Q: The target is a KIX domain-containing protein from the moth Pectinophora gossypiella, and the binder is a nanobody.

Target sequence: MSGHIQSTELKHWHETVPNELRQHLVHTIVQSIIPGTQKATLIEPRLQNVVNFARSIEEDYYAASSSRSEYYRCIADKVYQFVKEMENIREGCRNQDIYEDITDRLARL

Starting nanobody: QVQLVESGGGLVQAGGSLRLSCAASGFTVSSHAMAWYRQAPGKEREWVAAIGHNDGFKKYADSVKGRFTISRDNAKNTVYLQMNSLKPEDTAVYYCYVNVGDNYWGQGTQVTVSA

Folding the sequences together gives this model.
């Protein structure tokens, strides 16, 4: 008889994802838009629109994924997309205040 | 305080249609991503469809893609699942789901599709 610890009452994958991981993924999304950010930036009033935008992305994939693996991959793909978009913006802006420009644009979301 | 109440289930013949409703209270459906799950007897609860913070974000399980449509009516604070071309394998209890700080499930509505 196998020592199977799982049953038909096994919890959905959401219950295997601690809130700390969800928070970490939100921070990772924020950092992909504004590189070099720290956890303290999530309470910075000037960045709240970026933080709320990142939270909405994480929440969308949390609801829309059928598994933990799919959830993680969708967020990783989104982070990669943002990194590439920000690299293109940085090359187009000749180095002045690009951080403030990005922040201002995202504040209108 | 958060409550989800599903309705609209029933018995239908294969090829038929049903529309499920999930009436929400204690939060605003337009502000949160929401999903439908289903559970057949003896099986694990499986994800069916989700709608994101805006109506442009909709996702479906492969088994229902093209047949089911998720939507919401913000004035009624209600999320819908339109189920077309129903098959016997769609027979299950259907649950509405939201995470608003914690995971919340409705009590479920039975859908039975006869051959």
């Amino acid at each position: 008889m196998s020592g199977h610890i799982q049953s038909t009452e096994l919890k959905h994958w959401h219950e295997t994802v601690p809130n700390e991981l969800r928070q970490h993924l939100v921070h990772t999304i924020v950092q992909s838009i504004i590189p070099g950010t720290q956890k303290a930036t999530l309470i910075e009033p000037r960045l709240q629109n970026v933080v709320n935008f990142a939270r909405s992305i994480e929440e969308d994939y949390y609801a829309a994924s059928s598994s933990r693996s799919e959830y993680y991959r969708c967020i990783a793909d989104k982070v990669y997309q943002f990194v590439k978009e920000m690299e293109n913006i940085r090359e187009g802006c000749r180095n002045q205040d690009i951080y403030e420009d990005i922040t201002d644009r995202l504040a209108r979301l | 305080q958060v409550q989800l109440v599903e309705s609209g289930g029933g018995l239908v013949q294969a090829g038929g249609s049903l529309r499920l409703s999930c009436a929400a209270s204690g939060f605003t459906v337009s502000s949160h991503a929401m999903a439908w799950y289903r559970q057949a007897p003896g099986k694990e609860r499986e994800w069916v469809a989700a709608i994101g913070h805006n109506d442009g974000f909709k996702k479906y399980a492969d088994s229902v893609k093209g047949r089911f449509t998720i939507s919401r009516d913000n004035a009624k604070n209600t999320v819908y699942l339109q189920m077309n071309s129903l098959k016997p394998e769609d027979t299950a209890v259907y649950y509405c789901y939201v995470n608003v700080g914690d995971n919340y499930w409705g009590q479920g509505t039975q859908v039975t599709v006869s051959a």

Where do they meet?

A: Mainly along the target's helical stretch from S56 to A64, with its H12, H14 and R22 alongside. Numbering runs sequentially along each chain, without an antibody scheme. All structures and outcomes here are computed, and none has been measured.

Q: What does the first step, M34→R in the nanobody's CDR1, do?

A: It ranks worse. M34 only grazes target A63, and arginine finds no lasting partner. Binder K59 gains a salt bridge to target E70, so the contacts leave the decline unexplained.

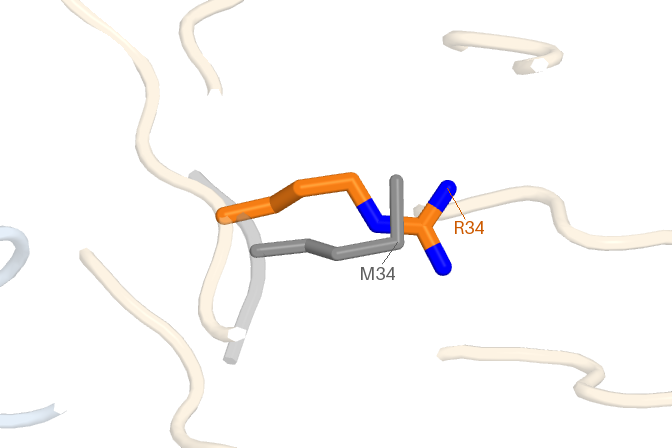
M34→R has no target residue near enough to draw; close-ups show old side chains in gray, new ones in orange and target residues in blue. Dashes in these pictures mark polar contacts in a single prediction; the text goes by what most predictions agree on, which may be fewer bonds.

Q: And F57→T, in CDR2?

A: That ranks far worse. The phenylalanine lies against target D60, Y61 and A64, whereas the threonine variant cannot be placed reliably. A small polar side chain probably cannot cover that patch.

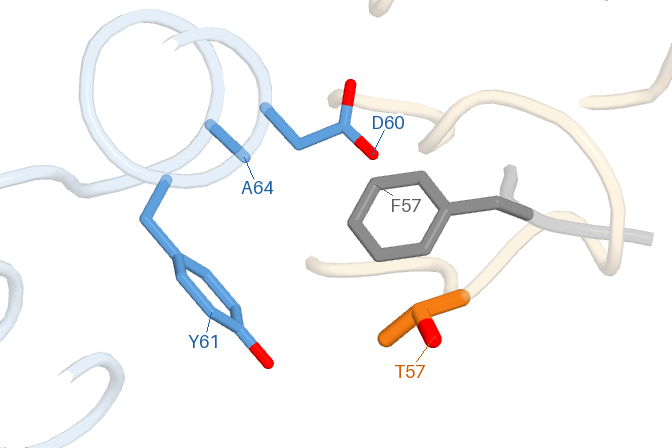
F57→T is shown with target D60, Y61 and A64.

Q: What about N99→L, in CDR3?

A: It is predicted to be very harmful. N99 hydrogen-bonds to target R22 and rests on target Y62. Leucine, though similar in size, cannot make that bond, which may be why no dependable binding mode emerges.

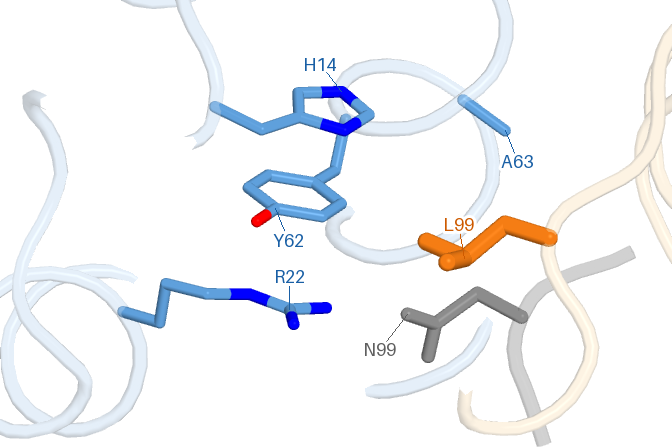
N99→L appears beside target H14, R22, Y62 and A63.

Q: How does M34→V fare?

A: It is predicted to be harmless, ranking about level. The faint touch on target A63 disappears, suggesting that it matters little. The starting design remains the running best.

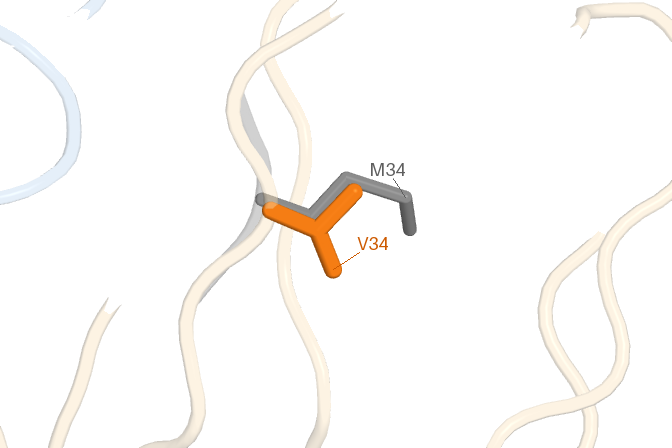
M34→V is shown with no target residue in drawing range.

Q: And F57→Y?

A: This is expected to be a much weaker binder. Tyrosine adds only a hydroxyl, yet the complex becomes uncertain. The ring's seat on target D60, Y61 and A64 may have no room for a polar tip.

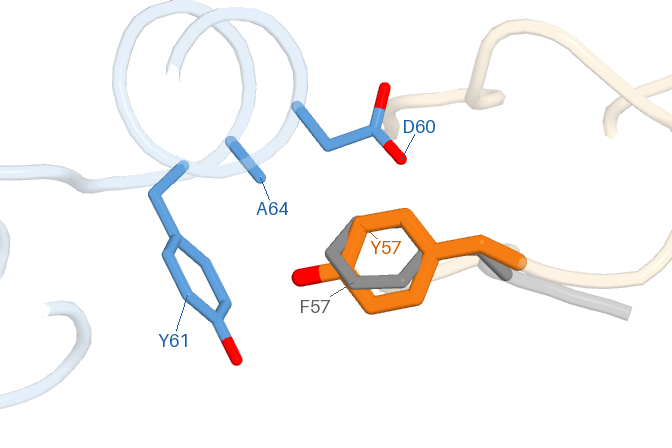
F57→Y is drawn against target D60, Y61 and A64.

Q: What happens with A33→Q, in CDR1?

A: The design ranks far worse. Alanine just brushes target E59, D60 and A63. Glutamine yields no trustworthy arrangement, plausibly because it is too long for the gap.

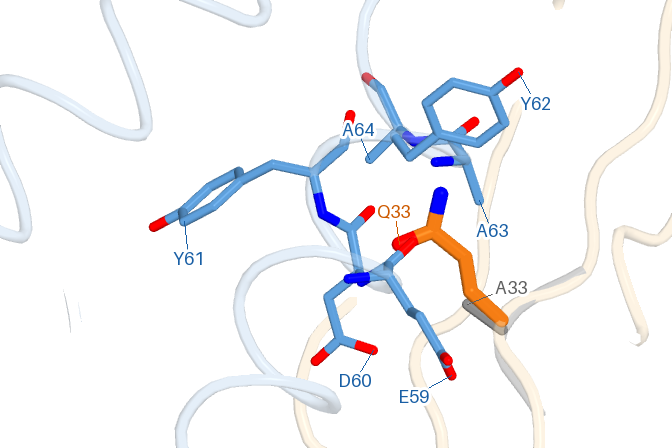
A33→Q is overlaid on the earlier pose, with target E59 through A64.

Q: And H53→D, in CDR2?

A: It is predicted to do great harm. H53 sits against target S56, E59 and D60 and hydrogen-bonds to both acids, its backbone also bonding to D60. Aspartate leaves the docking unresolved, probably because the acids repel it.

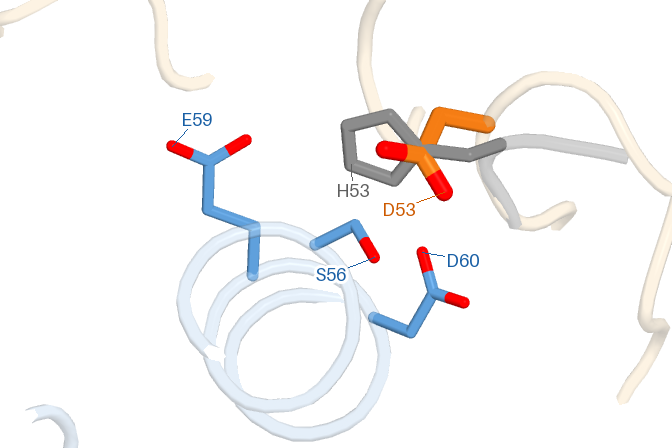
H53→D is overlaid on the earlier pose, with target S56, E59 and D60.

Q: What of G52→S + F57→I + Y97→N?

A: Together they rank far worse, with no reliable placement. G52 in CDR2 skims target D60, F57 covers its patch, and Y97 in CDR3 leans on target H14. Losing two rings while enlarging the glycine could hurt in several ways, so no single substitution can be blamed.

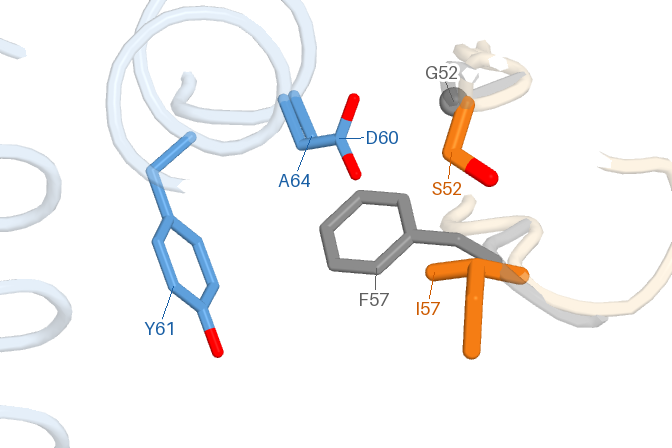
F57→I and G52→S are overlaid on the earlier pose, with target D60, Y61 and A64.

Q: How about A33→P?

A: It ranks better and becomes the running best. Where alanine hardly reaches, proline presses against target E59 and D60, and binder H53 gains a hydrogen bond to the backbone of target S56. The compact ring seems to fill the gap, and may also stiffen the loop.

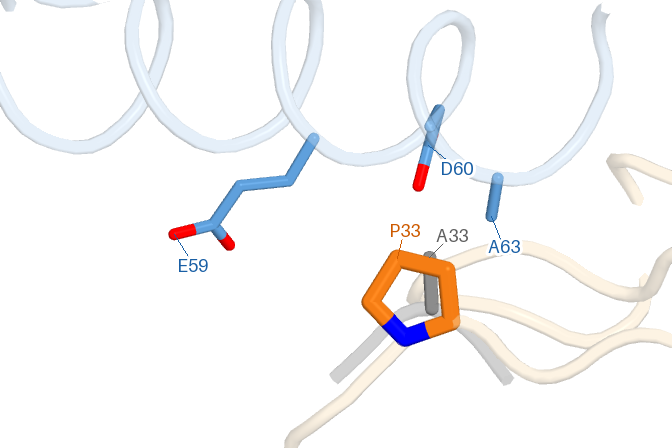
A33→P is shown with target E59, D60 and A63.

Q: On top of that, K59→R + Y97→L + N99→D?

A: This is expected to be a stronger binder, and all three are carried forward. In CDR2, R59 rests on target A64 as lysine did. L97 contacts target H12, where tyrosine met H14. D99 turns the hydrogen bond with target R22 into a salt bridge and stays against Y62.

Binder N103, in CDR3, now lies on target H14 and hydrogen-bonds to it and to Y62, while binder H53 loses its bond to target S56. The charge pairing is a plausible contributor, but the credit belongs to the group.

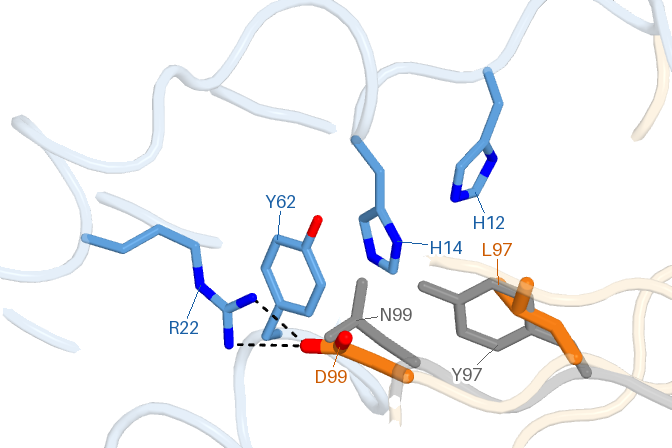
N99→D and Y97→L are shown with target H12, H14, R22 and Y62.

Q: And L97→Y + D99→Q + N103→D?

A: That ranks worse than the running best. Y97 hydrogen-bonds to target H14 in place of leucine's contact with H12. Q99 stays on target Y62 but offers R22 only a hydrogen bond. D103 loses the bonds to target H14 and Y62, scarcely reaching H14. These losses seem to outweigh the gains, which include binder H53's restored bond to target S56.

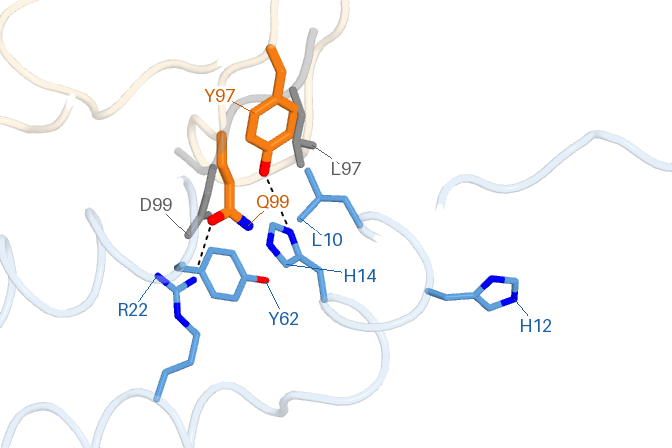
D99→Q and L97→Y are shown with target L10, H12, H14, R22 and Y62.

Q: What does P33→L do?

A: It is predicted to be very harmful. Proline's fit against target E59 and D60 gives way to an uncertain complex. As with glutamine, the side chain is probably too large.

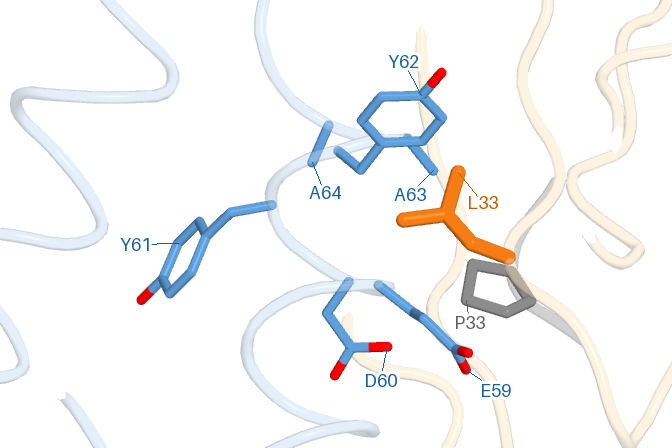
P33→L is overlaid on the earlier pose, with target E59 through A64.

Q: And F57→L?

A: It ranks far worse. Leucine keeps target D60 and Y61 but misses A64. Binder N103 loses its packing on target H14 and its bond to Y62, and binder W105 leaves target H12. New contacts from binder P33, H53 and R59, to target A63, D60 and E70 respectively, do not compensate. A greasy side chain alone seems insufficient without the flat ring.

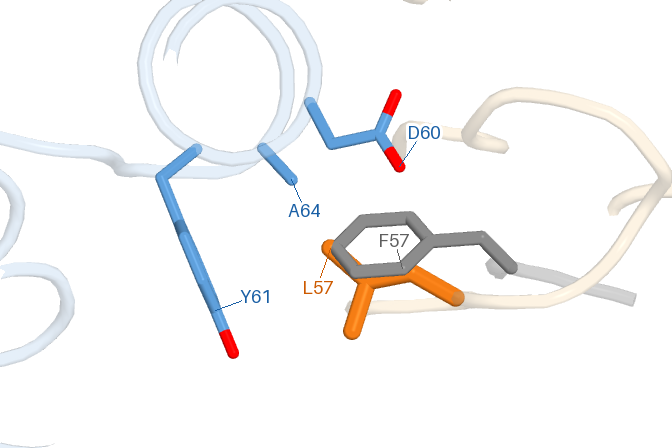
F57→L is shown with target D60, Y61 and A64.

Q: What about G52→K + F57→R + D99→R?

A: A much weaker binder is expected, and no credible docking emerges. Lysine may crowd target D60, the phenyl ring leaves its patch, and R99 would face target R22 with a like charge. Their separate effects are unknown.

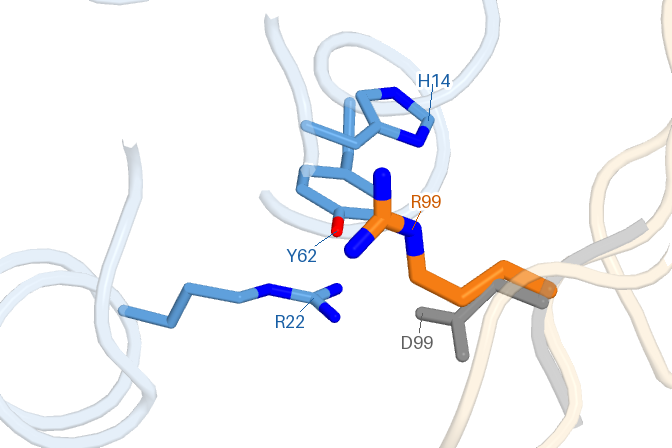
D99→R is overlaid on the earlier pose, with target H14, R22 and Y62.

Q: And G52→T?

A: This step ranks far worse, and the nanobody cannot be positioned with confidence. Although glycine only skims target D60, it may leave necessary clearance or permit a backbone shape that threonine resists.

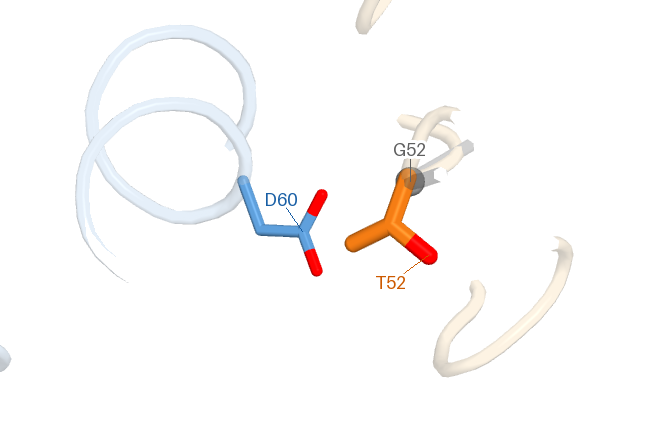
G52→T is overlaid on the earlier pose, with target D60.

Q: How does G52→A + F57→L + N103→D do?

A: The combination is predicted to be very harmful, leaving the binding mode unclear. It adds a methyl beside target D60, removes the ring from target D60, Y61 and A64, and replaces the amide bonding to target H14 and Y62. F57→L is already costly alone, so this says little about the other two.

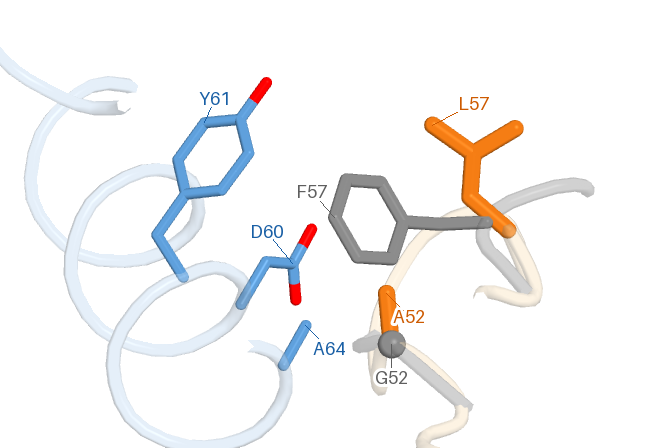
F57→L and G52→A are overlaid on the earlier pose, with target D60, Y61 and A64.

Q: What about D99→F?

A: It ranks far worse. Phenylalanine lies against target H14, Y62 and A63, and binder P33 also reaches A63. However, the salt bridge to target R22 is gone, and binder N103 loses hold of target H14. Extra packing apparently cannot replace these polar links.

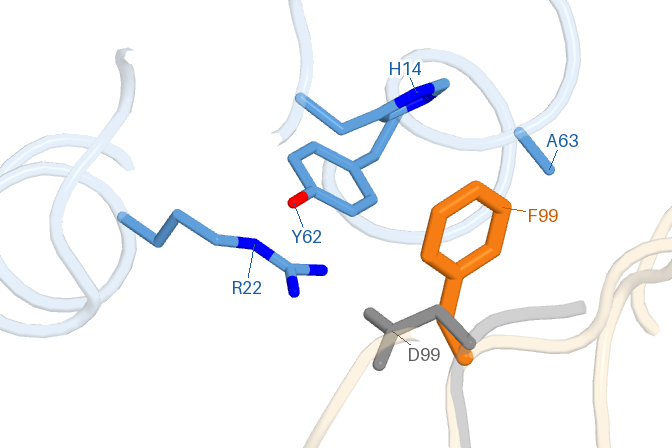
D99→F is shown with target H14, R22, Y62 and A63.

Q: And G52→L + F57→I + D99→L?

A: This is expected to be a far weaker binder, with no convincing placement. It puts bulk beside target D60, takes the ring off its patch and removes the charge facing target R22. Any of these could contribute.

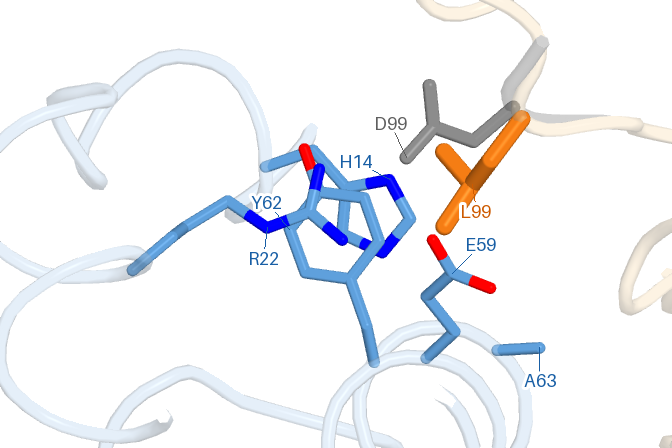
D99→L is overlaid on the earlier pose, with target H14, R22, E59, Y62 and A63.

Q: Which design is best overall?

A: The one carrying A33→P + K59→R + Y97→L + N99→D. It ranks far better than the start, though its predicted interface is only moderately certain.

Final sequence: QVQLVESGGGLVQAGGSLRLSCAASGFTVSSHPMAWYRQAPGKEREWVAAIGHNDGFKRYADSVKGRFTISRDNAKNTVYLQMNSLKPEDTAVYYCLVDVGDNYWGQGTQVTVSA

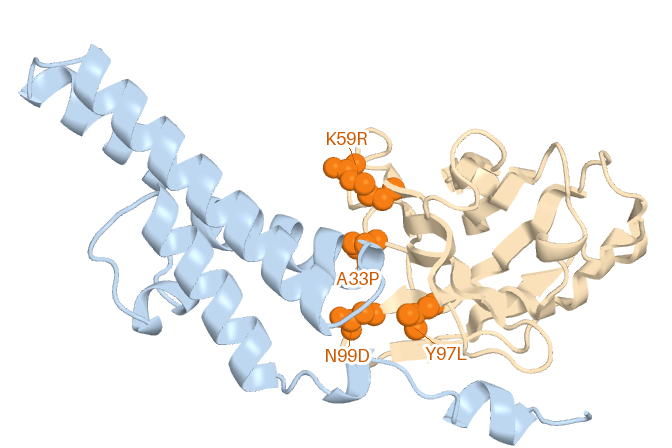
The final complex shows the target in pale blue and the binder in pale orange, with side chains that differ from the start as orange spheres.

Q: What does this target want from a binder?

A: Along the target's helix, the predictions favor phenylalanine at binder position 57 over D60, Y61 and A64, histidine at 53 bonding to the acidic pair E59 and D60, compact proline at 33, and glycine at 52. Facing target R22, they favor a short polar residue at 99, with aspartate in the best design. That design also has binder N103 linking target H14 and Y62, plus L97 and R59, none tested alone.

Supporting contacts come from positions never varied: the binder's framework Y37 and W105 on target H12, its framework W47 along target A63 to S66, and its A50 on target A64.

The predictions argue against replacing the binder's F57, even with tyrosine, and against long side chains at 33, added bulk at 52, an acid at 53, arginine at 34, or a hydrophobic residue at 99.